Worked questions on an antibody against an HxlR-family regulator

The target is a transcriptional regulator of the HxlR family from Bacteroidota, and the sequence shown may be only one domain of it. HxlR proteins are DNA-binding regulators of transcription.

Target sequence: MANTYERKIPLLDCGHEYIRKVLYGRWKIILLIYIADGISRPGELARNIPQASRRVLDSQLGQLLKHELISKKVFEGAVQHVEYQLTDLGRSLMLVIRIMGKWGNDHIEQLRKTVK

The binder is an antibody Fv, a heavy-chain variable domain paired with a light-chain one.

Starting design: VH: EVQLQESGPSLVKPSQTLSLTCSVTGDSITKHRWSWIRKFPGNKLEYMGYIDGDGDALYHPSLKSRISITRDTSKNQYYLQLNSVTTEDTATYYCASLPKGVWGAGTTVTVSS VL: DIVLTQSPATLSVTPGDSVSLSCRASQSIWFFVHWYQQKSHESPRLLIKYEGDLMSGIPSRFSGSGSGTDFTLSINSVETEDFGMYFCQQRQNPLRTFGGGTKLEIK

The predicted pose of the binder on its target:
Amino acid sequence: MANTYERKIPLLDCGHEYIRKVLYGRWKIILLIYIADGISRPGELARNIPQASRRVLDSQLGQLLKHELISKKVFEGAVQHVEYQLTDLGRSLMLVIRIMGKWGNDHIEQLRKTVK
Amino acid sequence: EVQLQESGPSLVKPSQTLSLTCSVTGDSITKHRWSWIRKFPGNKLEYMGYIDGDGDALYHPSLKSRISITRDTSKNQYYLQLNSVTTEDTATYYCASLPKGVWGAGTTVTVSS
Amino acid sequence: DIVLTQSPATLSVTPGDSVSLSCRASQSIWFFVHWYQQKSHESPRLLIKYEGDLMSGIPSRFSGSGSGTDFTLSINSVETEDFGMYFCQQRQNPLRTFGGGTKLEIK
């Protein structure tokens, strides 16, 4: 093996593997939901998710940005006025997230018993 | 439970400045966008603009030269200032949290000499 | 600017009728549309988020459908408390523009 000291596990080249990696992160789904709702400033997102450290939120936002599910928008008037918005790809993913949410809510009693 | 209440004058003379206050209870105004919306006679709604949780505002382009939205986080209030009013600014003014779908009761402002 | 065109401007019905209110966007807004009801002397009330997500406490006779540019609010078996103004609102852009409204009135 040409490089064995840091072994990279190959990705499965299928849509399920890609979506699994894209959505991996405790806060990514709620961040997408909040951004769709217009809670889109880094500070606003942090204040709405006090359970998460700012570093973790910034890391997951960075991953969403890298995957082009969100973009940054700069507005006139304020220094360092950063605001996230959904891209078209992000909006298409929200269709899937809404279906996931419906399924979770329809089965919430059963899920409460088995998911800790 | 988030609640919003508008306050301010019901009558303003042309060319003066309209100033309104929105008092918010049940949540912090630092969490998301807080909007001003008005309804004209004839039932047309106009989105005027917002102030976000970091204190930055965005305004409708048609109002940009006359409008200012500010806040006081210590009072959990945000404000509308609309300069150089005319009779066309006669409307019911609402403050609102659009992410939560919650509106104030509205305050009717008449611009008349 | 995203323009929302609502039709009809006025809809006269008898309680018990089923009705559909149209909202058409000037460009695709995907499913980012909200529906509001405003009765006389009241503030607007959010009925439906995101095309079809019924808000808590709103009767199940209300439903929303559509996608892209064409959206419909449906009321199955109109009740007397349903009369008033109905507005659609787009949420694609930060300036949350409204449709011109449909007045639902008793025939």

Residues are numbered sequentially along each chain shown. Every structure and every outcome here is computed, not measured, so any predicted effect on binding may turn out to be mistaken.

The site on the target is rich in charge. R41, R47, R91 and R98 offer positive charge, E44, E83 and D37 offer negative charge, and I39, L86 and L95 add greasy patches. In the starting model, heavy-chain D52, D54 and D56 form salt bridges with R41, and D54 also reaches R47. On the light chain, W30, F31 and F32 lie over D88, R91, L95 and their neighbors, while Y50 hydrogen-bonds to D37. Each variant below is built on the current lead, which at first is the starting design.

Q: Does the binder bind the target better with heavy-chain D52G/D54H and light-chain F31I, all in CDR loops?

A: No, it is predicted to be far worse, and the current lead stays. Before the edits, D52 pairs with target R41, D54 pairs with R41 and R47, and F31 rests against M94, L95 and R98. Afterwards the model can't settle on a placement, so there are no new contacts to read. A likely reason is that glycine and histidine give up the negative charges that faced two arginines. The three edits arrive together, so their shares can't be separated.

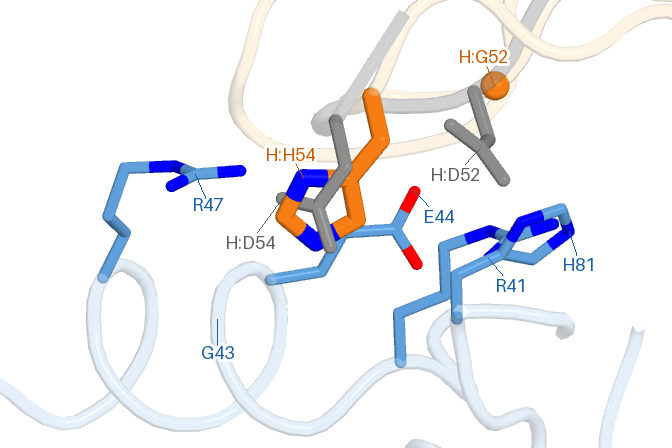
Close-up of heavy-chain D52G and D54H near target R41, E44 and R47, with the old side chains gray, the new ones orange and the target blue. In every panel, a dashed line is a polar contact in that particular model; the text goes by what most predictions agree on, which may be fewer bonds.

Q: Does light-chain F31I, in CDR-L1, do anything to binding at all?

A: Not really; it is predicted to be neutral, and the lead is unchanged. F31 touches M94, L95 and R98. I31 keeps L95 and R98 but gives up M94, which light-chain F32 now reaches instead. Light-chain Y50 loses two hydrogen bonds, one from its side chain to the backbone of A36 and one from its own backbone to R98. Isoleucine is still greasy, which probably lets it stand in for phenylalanine here.

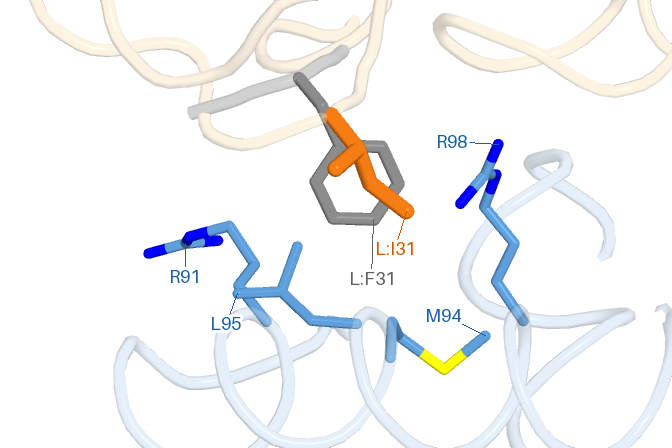
Close-up of light-chain F31I with target R91, M94, L95 and R98.

Q: Should light-chain F31L/F32Y/R91G, two edits in CDR-L1 and one in CDR-L3, be avoided?

A: Yes, binding is predicted to drop, so the lead stays. L31 touches only L95, where F31 also reached M94 and R98. Y32 keeps its contact with R91 but loses L86. G91 has no side chain to replace the hydrogen bond R91 made to the backbone of D37, and it only grazes A36. The light-chain E51 salt bridge with R98 goes too. The simplest inference is that the trio covers less of the target, though no single edit can be blamed.

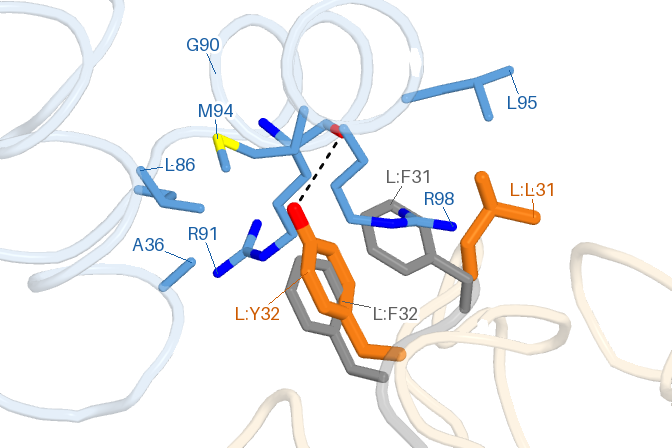
Close-up of light-chain F31L and F32Y with target L86, R91, M94, L95 and R98.

Q: Would ordering heavy-chain G53D with light-chain D53Q/R96V give me a better binder than I have now?

A: No, a far worse binder is predicted, and the lead holds. Heavy-chain G53, in CDR-H2, makes backbone hydrogen bonds to E44 and R47. Light-chain D53, in CDR-L2, forms a salt bridge with R98, while R96, in CDR-L3, only skims A36, D37 and G38. The variant has no trustworthy placement, so the fate of these contacts is unknown. Glutamine has no charge to pair with R98, which may contribute, but the edits are not tested apart.

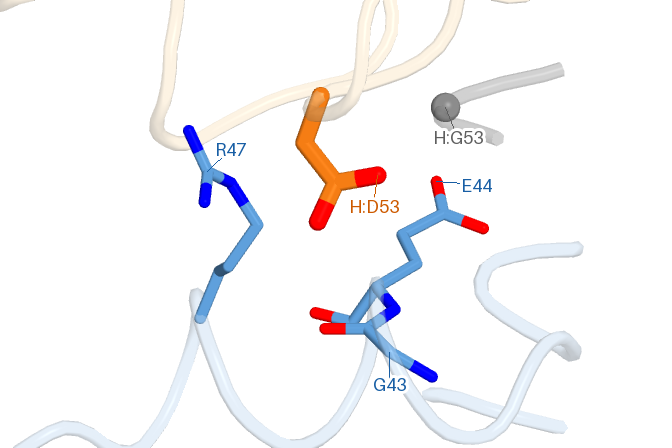
Close-up of heavy-chain G53D with target G43, E44 and R47.

Q: In what direction, if any, would light-chain F31D move binding to the target?

A: Upward, by prediction, and F31D is carried forward into the current lead. The aromatic ring is replaced by a small acid that still touches L95 and R98 and adds a salt bridge with R98. Around it, F32 now reaches A36 and M94, and Y50 lies against R98. There are losses as well: Y50 gives up its hydrogen bonds to A36 and R98, and E51 its salt bridge with R98. The likely gain is a negative charge placed directly beside a positive one. This edit is made alone, so the predicted improvement belongs to it.

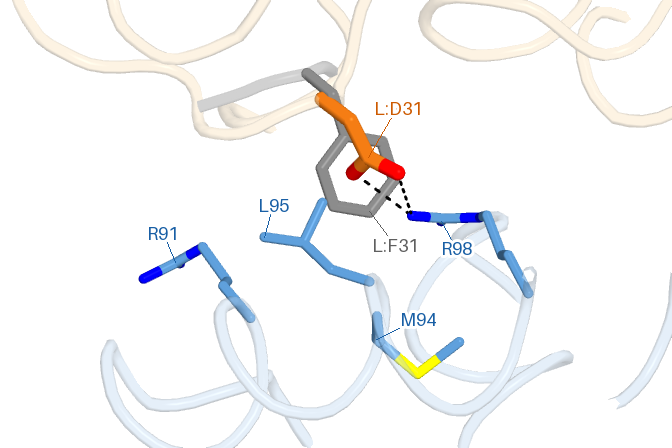
Close-up of light-chain F31D with target R91, M94, L95 and R98.

Q: Does the binder bind the target better with heavy-chain D54E and light-chain R91S/P94K?

A: Yes, better, according to the prediction, and all three edits join the lead. In CDR-H2, E54 still lies against R41 and keeps the salt bridge with R47, but not the one with R41. In CDR-L3, S91 has no lasting contact, so the hydrogen bond to the backbone of D37 is gone, while K94 forms a salt bridge with E83 where P94 touched nothing. Nearby, light-chain K49 now pairs with D37, and Y50 regains its hydrogen bond to the backbone of A36. The added opposite-charge pairs may explain the gain, but the credit can't be divided among the edits.

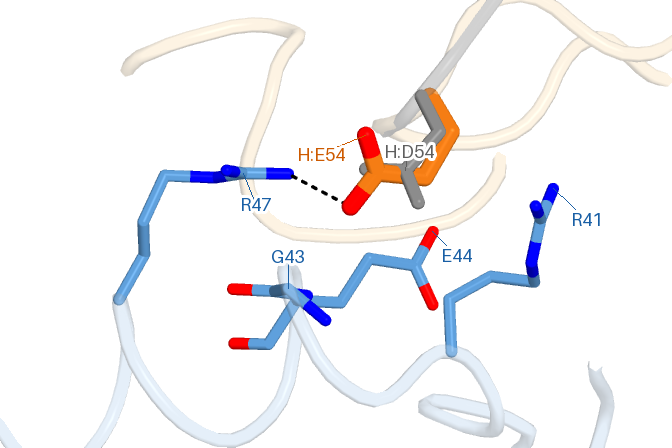
Close-up of heavy-chain D54E with target R41, G43, E44 and R47.

Q: Does light-chain F32A/Y50K/K94R do anything to binding at all?

A: Yes, it is predicted to weaken it severely, so the lead stays. F32 covers A36, L86 and R91, and A32 touches none of them. K50, in CDR-L2, keeps a hydrogen bond to the backbone of A36 but loses the one to D37 and the contact with R98. R94 keeps the salt bridge with E83 and adds F75, though it sits near the like-charged K73. D31 also loses its contact with L95. Alanine is probably too small to fill the space of a phenyl ring, but the other two edits may share the blame.

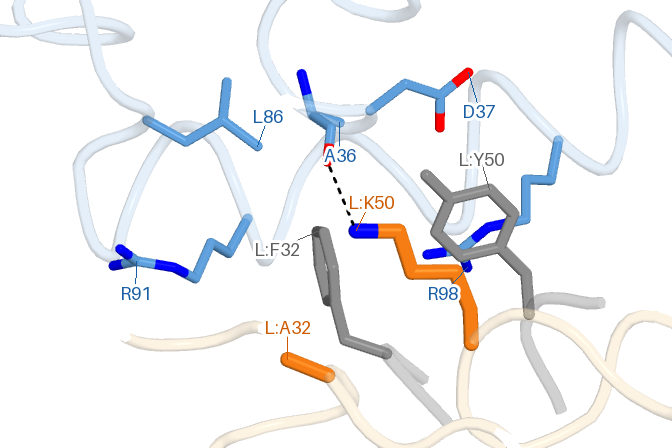
Close-up of light-chain F32A and Y50K with target A36, D37, L86, R91 and R98.

Q: Should heavy-chain P99A, in CDR-H3, be avoided?

A: Not necessarily; it is predicted to be neutral, and the lead is kept as it is. P99 only skims D37, and A99 does the same. Light-chain D31 stops resting against R98, with no visible cost. A side chain that contributes so little contact probably leaves little to lose.

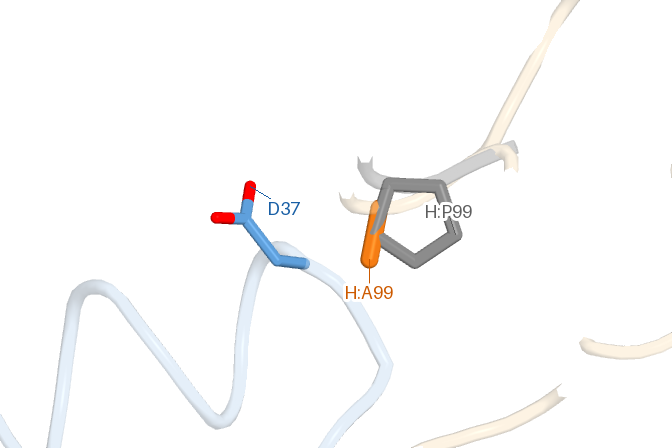
Close-up of heavy-chain P99A with target D37.

Q: Would ordering heavy-chain H32W/D52I with light-chain Q92E give me a better binder than I have now?

A: No, a far worse binder is expected, and the lead stays. W32, in CDR-H1, keeps I39 and adds Y34 and N48. I52 touches R41 and E44 but has no salt bridge with R41. E92, in CDR-L3, trades a hydrogen bond to R91 for a salt bridge. Meanwhile heavy-chain K31 and G53 lose backbone hydrogen bonds to N48 and E44. An uncharged residue at 52 can't pair with R41, which is one plausible cause, but the three edits are not separated.

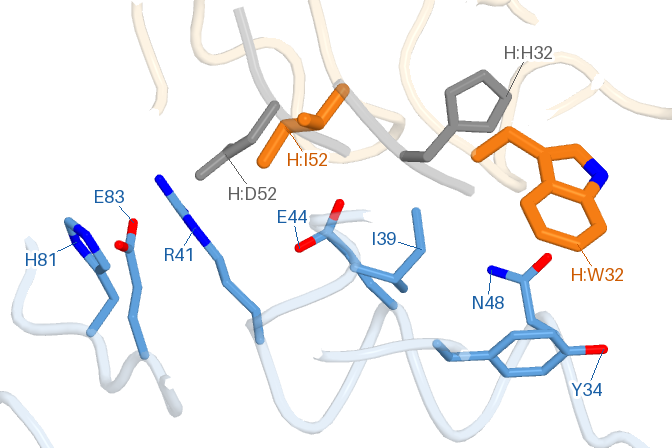
Close-up of heavy-chain H32W and D52I with target Y34, I39, R41, E44 and N48.

Q: In what direction, if any, would light-chain F32W move binding to the target?

A: Downward, the model predicts, so F32 stays in the lead. W32 touches the same three residues as F32: A36, L86 and R91. The changes are around it, where D31 no longer rests on R98 and light-chain Q92 loses its hydrogen bond to R91. Tryptophan is larger than phenylalanine and may crowd its neighbors, but the contacts only partly explain the drop.

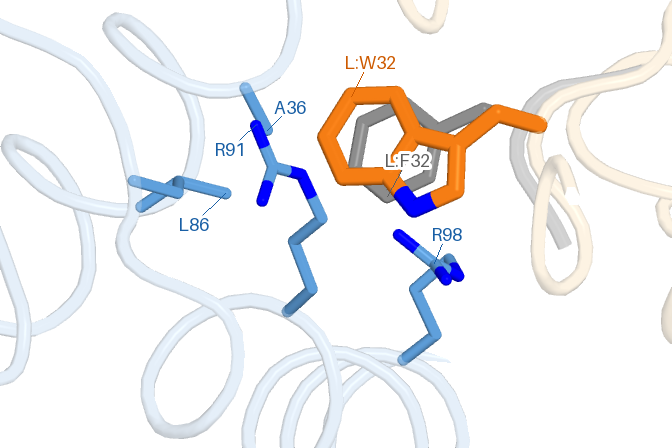
Close-up of light-chain F32W with target A36, L86, R91 and R98.

Q: Does the binder bind the target better with heavy-chain Y50F/D56Q and light-chain W30Y?

A: No, worse, by prediction, and the lead is unchanged. In CDR-H2, Y50 only brushes E83, and F50 has no lasting contact. D56 pairs with R41 and lies against H81, while Q56 merely grazes both. In CDR-L1, Y30 keeps D88, R91 and S92 and even adds a hydrogen bond to D88. The loss of negative charge facing R41 is the likeliest cause, though this mixture can't prove it.

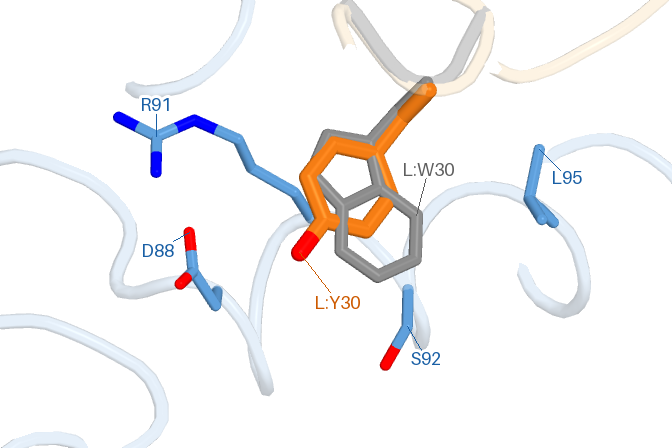
Close-up of light-chain W30Y with target D88, R91, S92 and L95.

Q: Does heavy-chain H32M/P99T with light-chain K94Y do anything to binding at all?

A: Not really; the prediction is neutral, and the lead stays. M32 holds the contact with I39. T99 gains a hydrogen bond to the backbone of D37 and touches I39. Y94 loses the salt bridge with E83 and only grazes K73 and F75, while heavy-chain R33 picks up a salt bridge with E83. The new contacts may offset the lost one, so a balance of good and bad edits can't be ruled out.

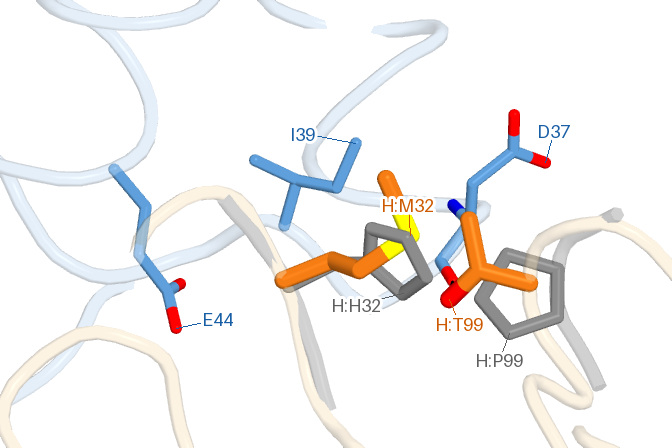
Close-up of heavy-chain H32M and P99T with target D37, I39 and E44.

Q: Should heavy-chain D52W with light-chain F32W/Y50P be avoided?

A: Yes, binding is predicted to drop sharply, and the lead stays. D52 pairs with R41, F32 covers A36, L86 and R91, and Y50 hydrogen-bonds to D37 and to the backbone of A36. No reliable placement emerges for the variant, so its contacts can't be compared. F32W alone is predicted to do less damage than this. The other two edits therefore probably add harm, perhaps because neither tryptophan at 52 nor proline at 50 can make the polar contacts of the residue it replaces.

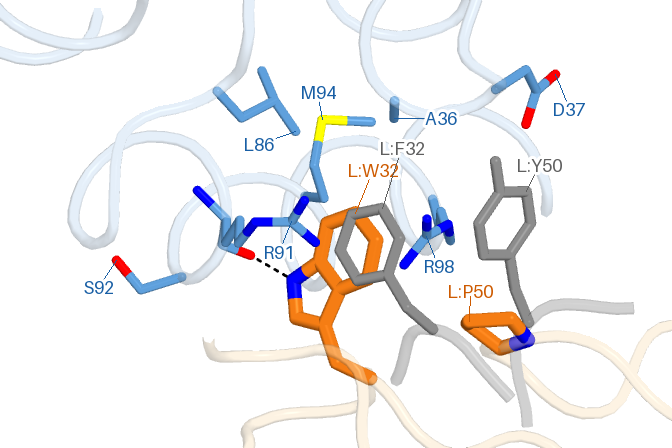
Close-up of light-chain F32W and Y50P with target A36, D37, L86, R91 and R98.

Q: Would ordering heavy-chain D56K, in CDR-H2, give me a better binder than I have now?

A: No, a worse binder is predicted, and D56 stays. The aspartate's salt bridge with R41 disappears, and K56 only skims R41 and H81. Lysine carries the same sign of charge as R41, so repulsion probably replaces attraction. Here the edit stands alone, so the predicted loss is its own.

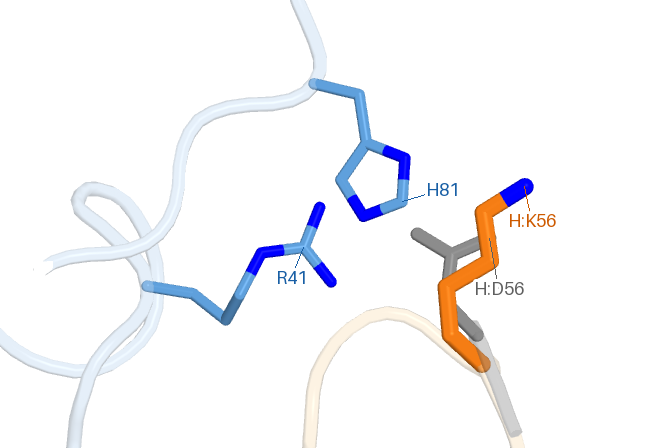
Close-up of heavy-chain D56K with target R41 and H81.

Q: In what direction, if any, would light-chain K49N, in the framework beside CDR-L2, move binding to the target?

A: Downward, by prediction, so K49 stays. K49 forms a salt bridge with D37, and N49 has no lasting contact with the target. Asparagine is neutral and shorter, so it probably can't replace that charge pair.

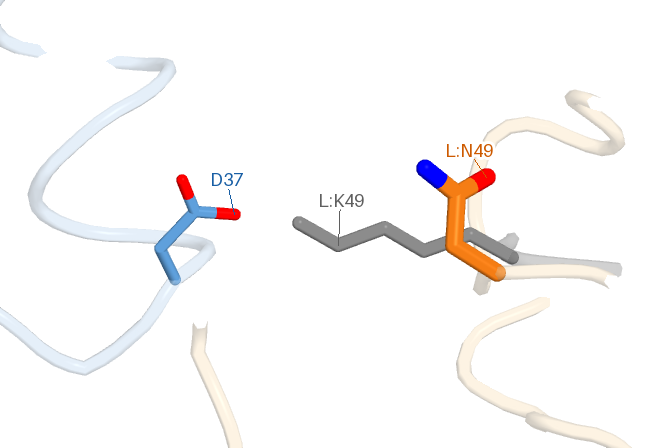
Close-up of light-chain K49N with target D37.

The best design overall is the current lead at this point. It carries heavy-chain D54E and light-chain F31D/R91S/P94K, and is predicted to bind far better than the starting design.

Final design: VH: EVQLQESGPSLVKPSQTLSLTCSVTGDSITKHRWSWIRKFPGNKLEYMGYIDGEGDALYHPSLKSRISITRDTSKNQYYLQLNSVTTEDTATYYCASLPKGVWGAGTTVTVSS VL: DIVLTQSPATLSVTPGDSVSLSCRASQSIWDFVHWYQQKSHESPRLLIKYEGDLMSGIPSRFSGSGSGTDFTLSINSVETEDFGMYFCQQSQNKLRTFGGGTKLEIK

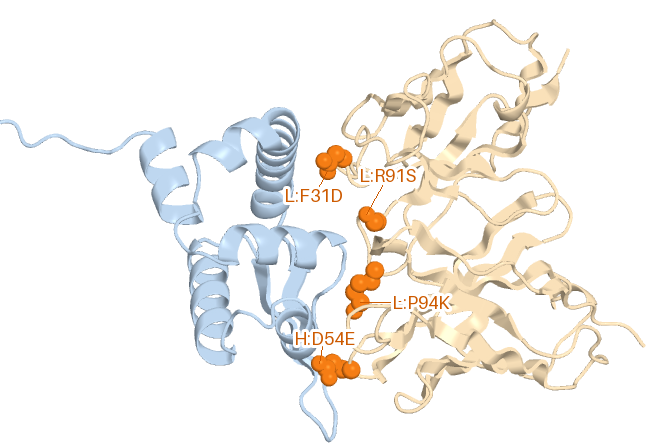
The whole final complex, with the target pale blue, the binder pale orange and the side chains that differ from the start shown as orange spheres.

What does this target want from a binder? Above all, the predictions favor acids facing its arginines. On the heavy chain, D56 is the best supported: lysine there is worse on its own, and glutamine is worse in a mixture. D52 looks important too, since glycine, isoleucine and tryptophan all appear in far worse variants, but never alone. At 54, glutamate belongs to an improved trio and histidine to a failed one, so an acid is the safer choice. On the light chain, D31 beside R98 has the clearest support, while isoleucine at 31 merely matches the original phenylalanine.

The predictions also favor phenylalanine at light-chain 32, over A36, L86 and R91. Tryptophan is worse alone, and tyrosine and alanine appear only in losing mixtures. Lysine at light-chain 49 suits D37. Y50 on the same chain is best kept, though its replacements were never tested alone.

Other positions look more forgiving. Heavy-chain P99 tolerates alanine, and light-chain 91 can apparently lose its arginine. Lysine at light-chain 94 offers E83 a partner, but its separate value is unproven. What the predictions advise against is removing or reversing the acids that face R41, or changing the size of the ring at light-chain 32.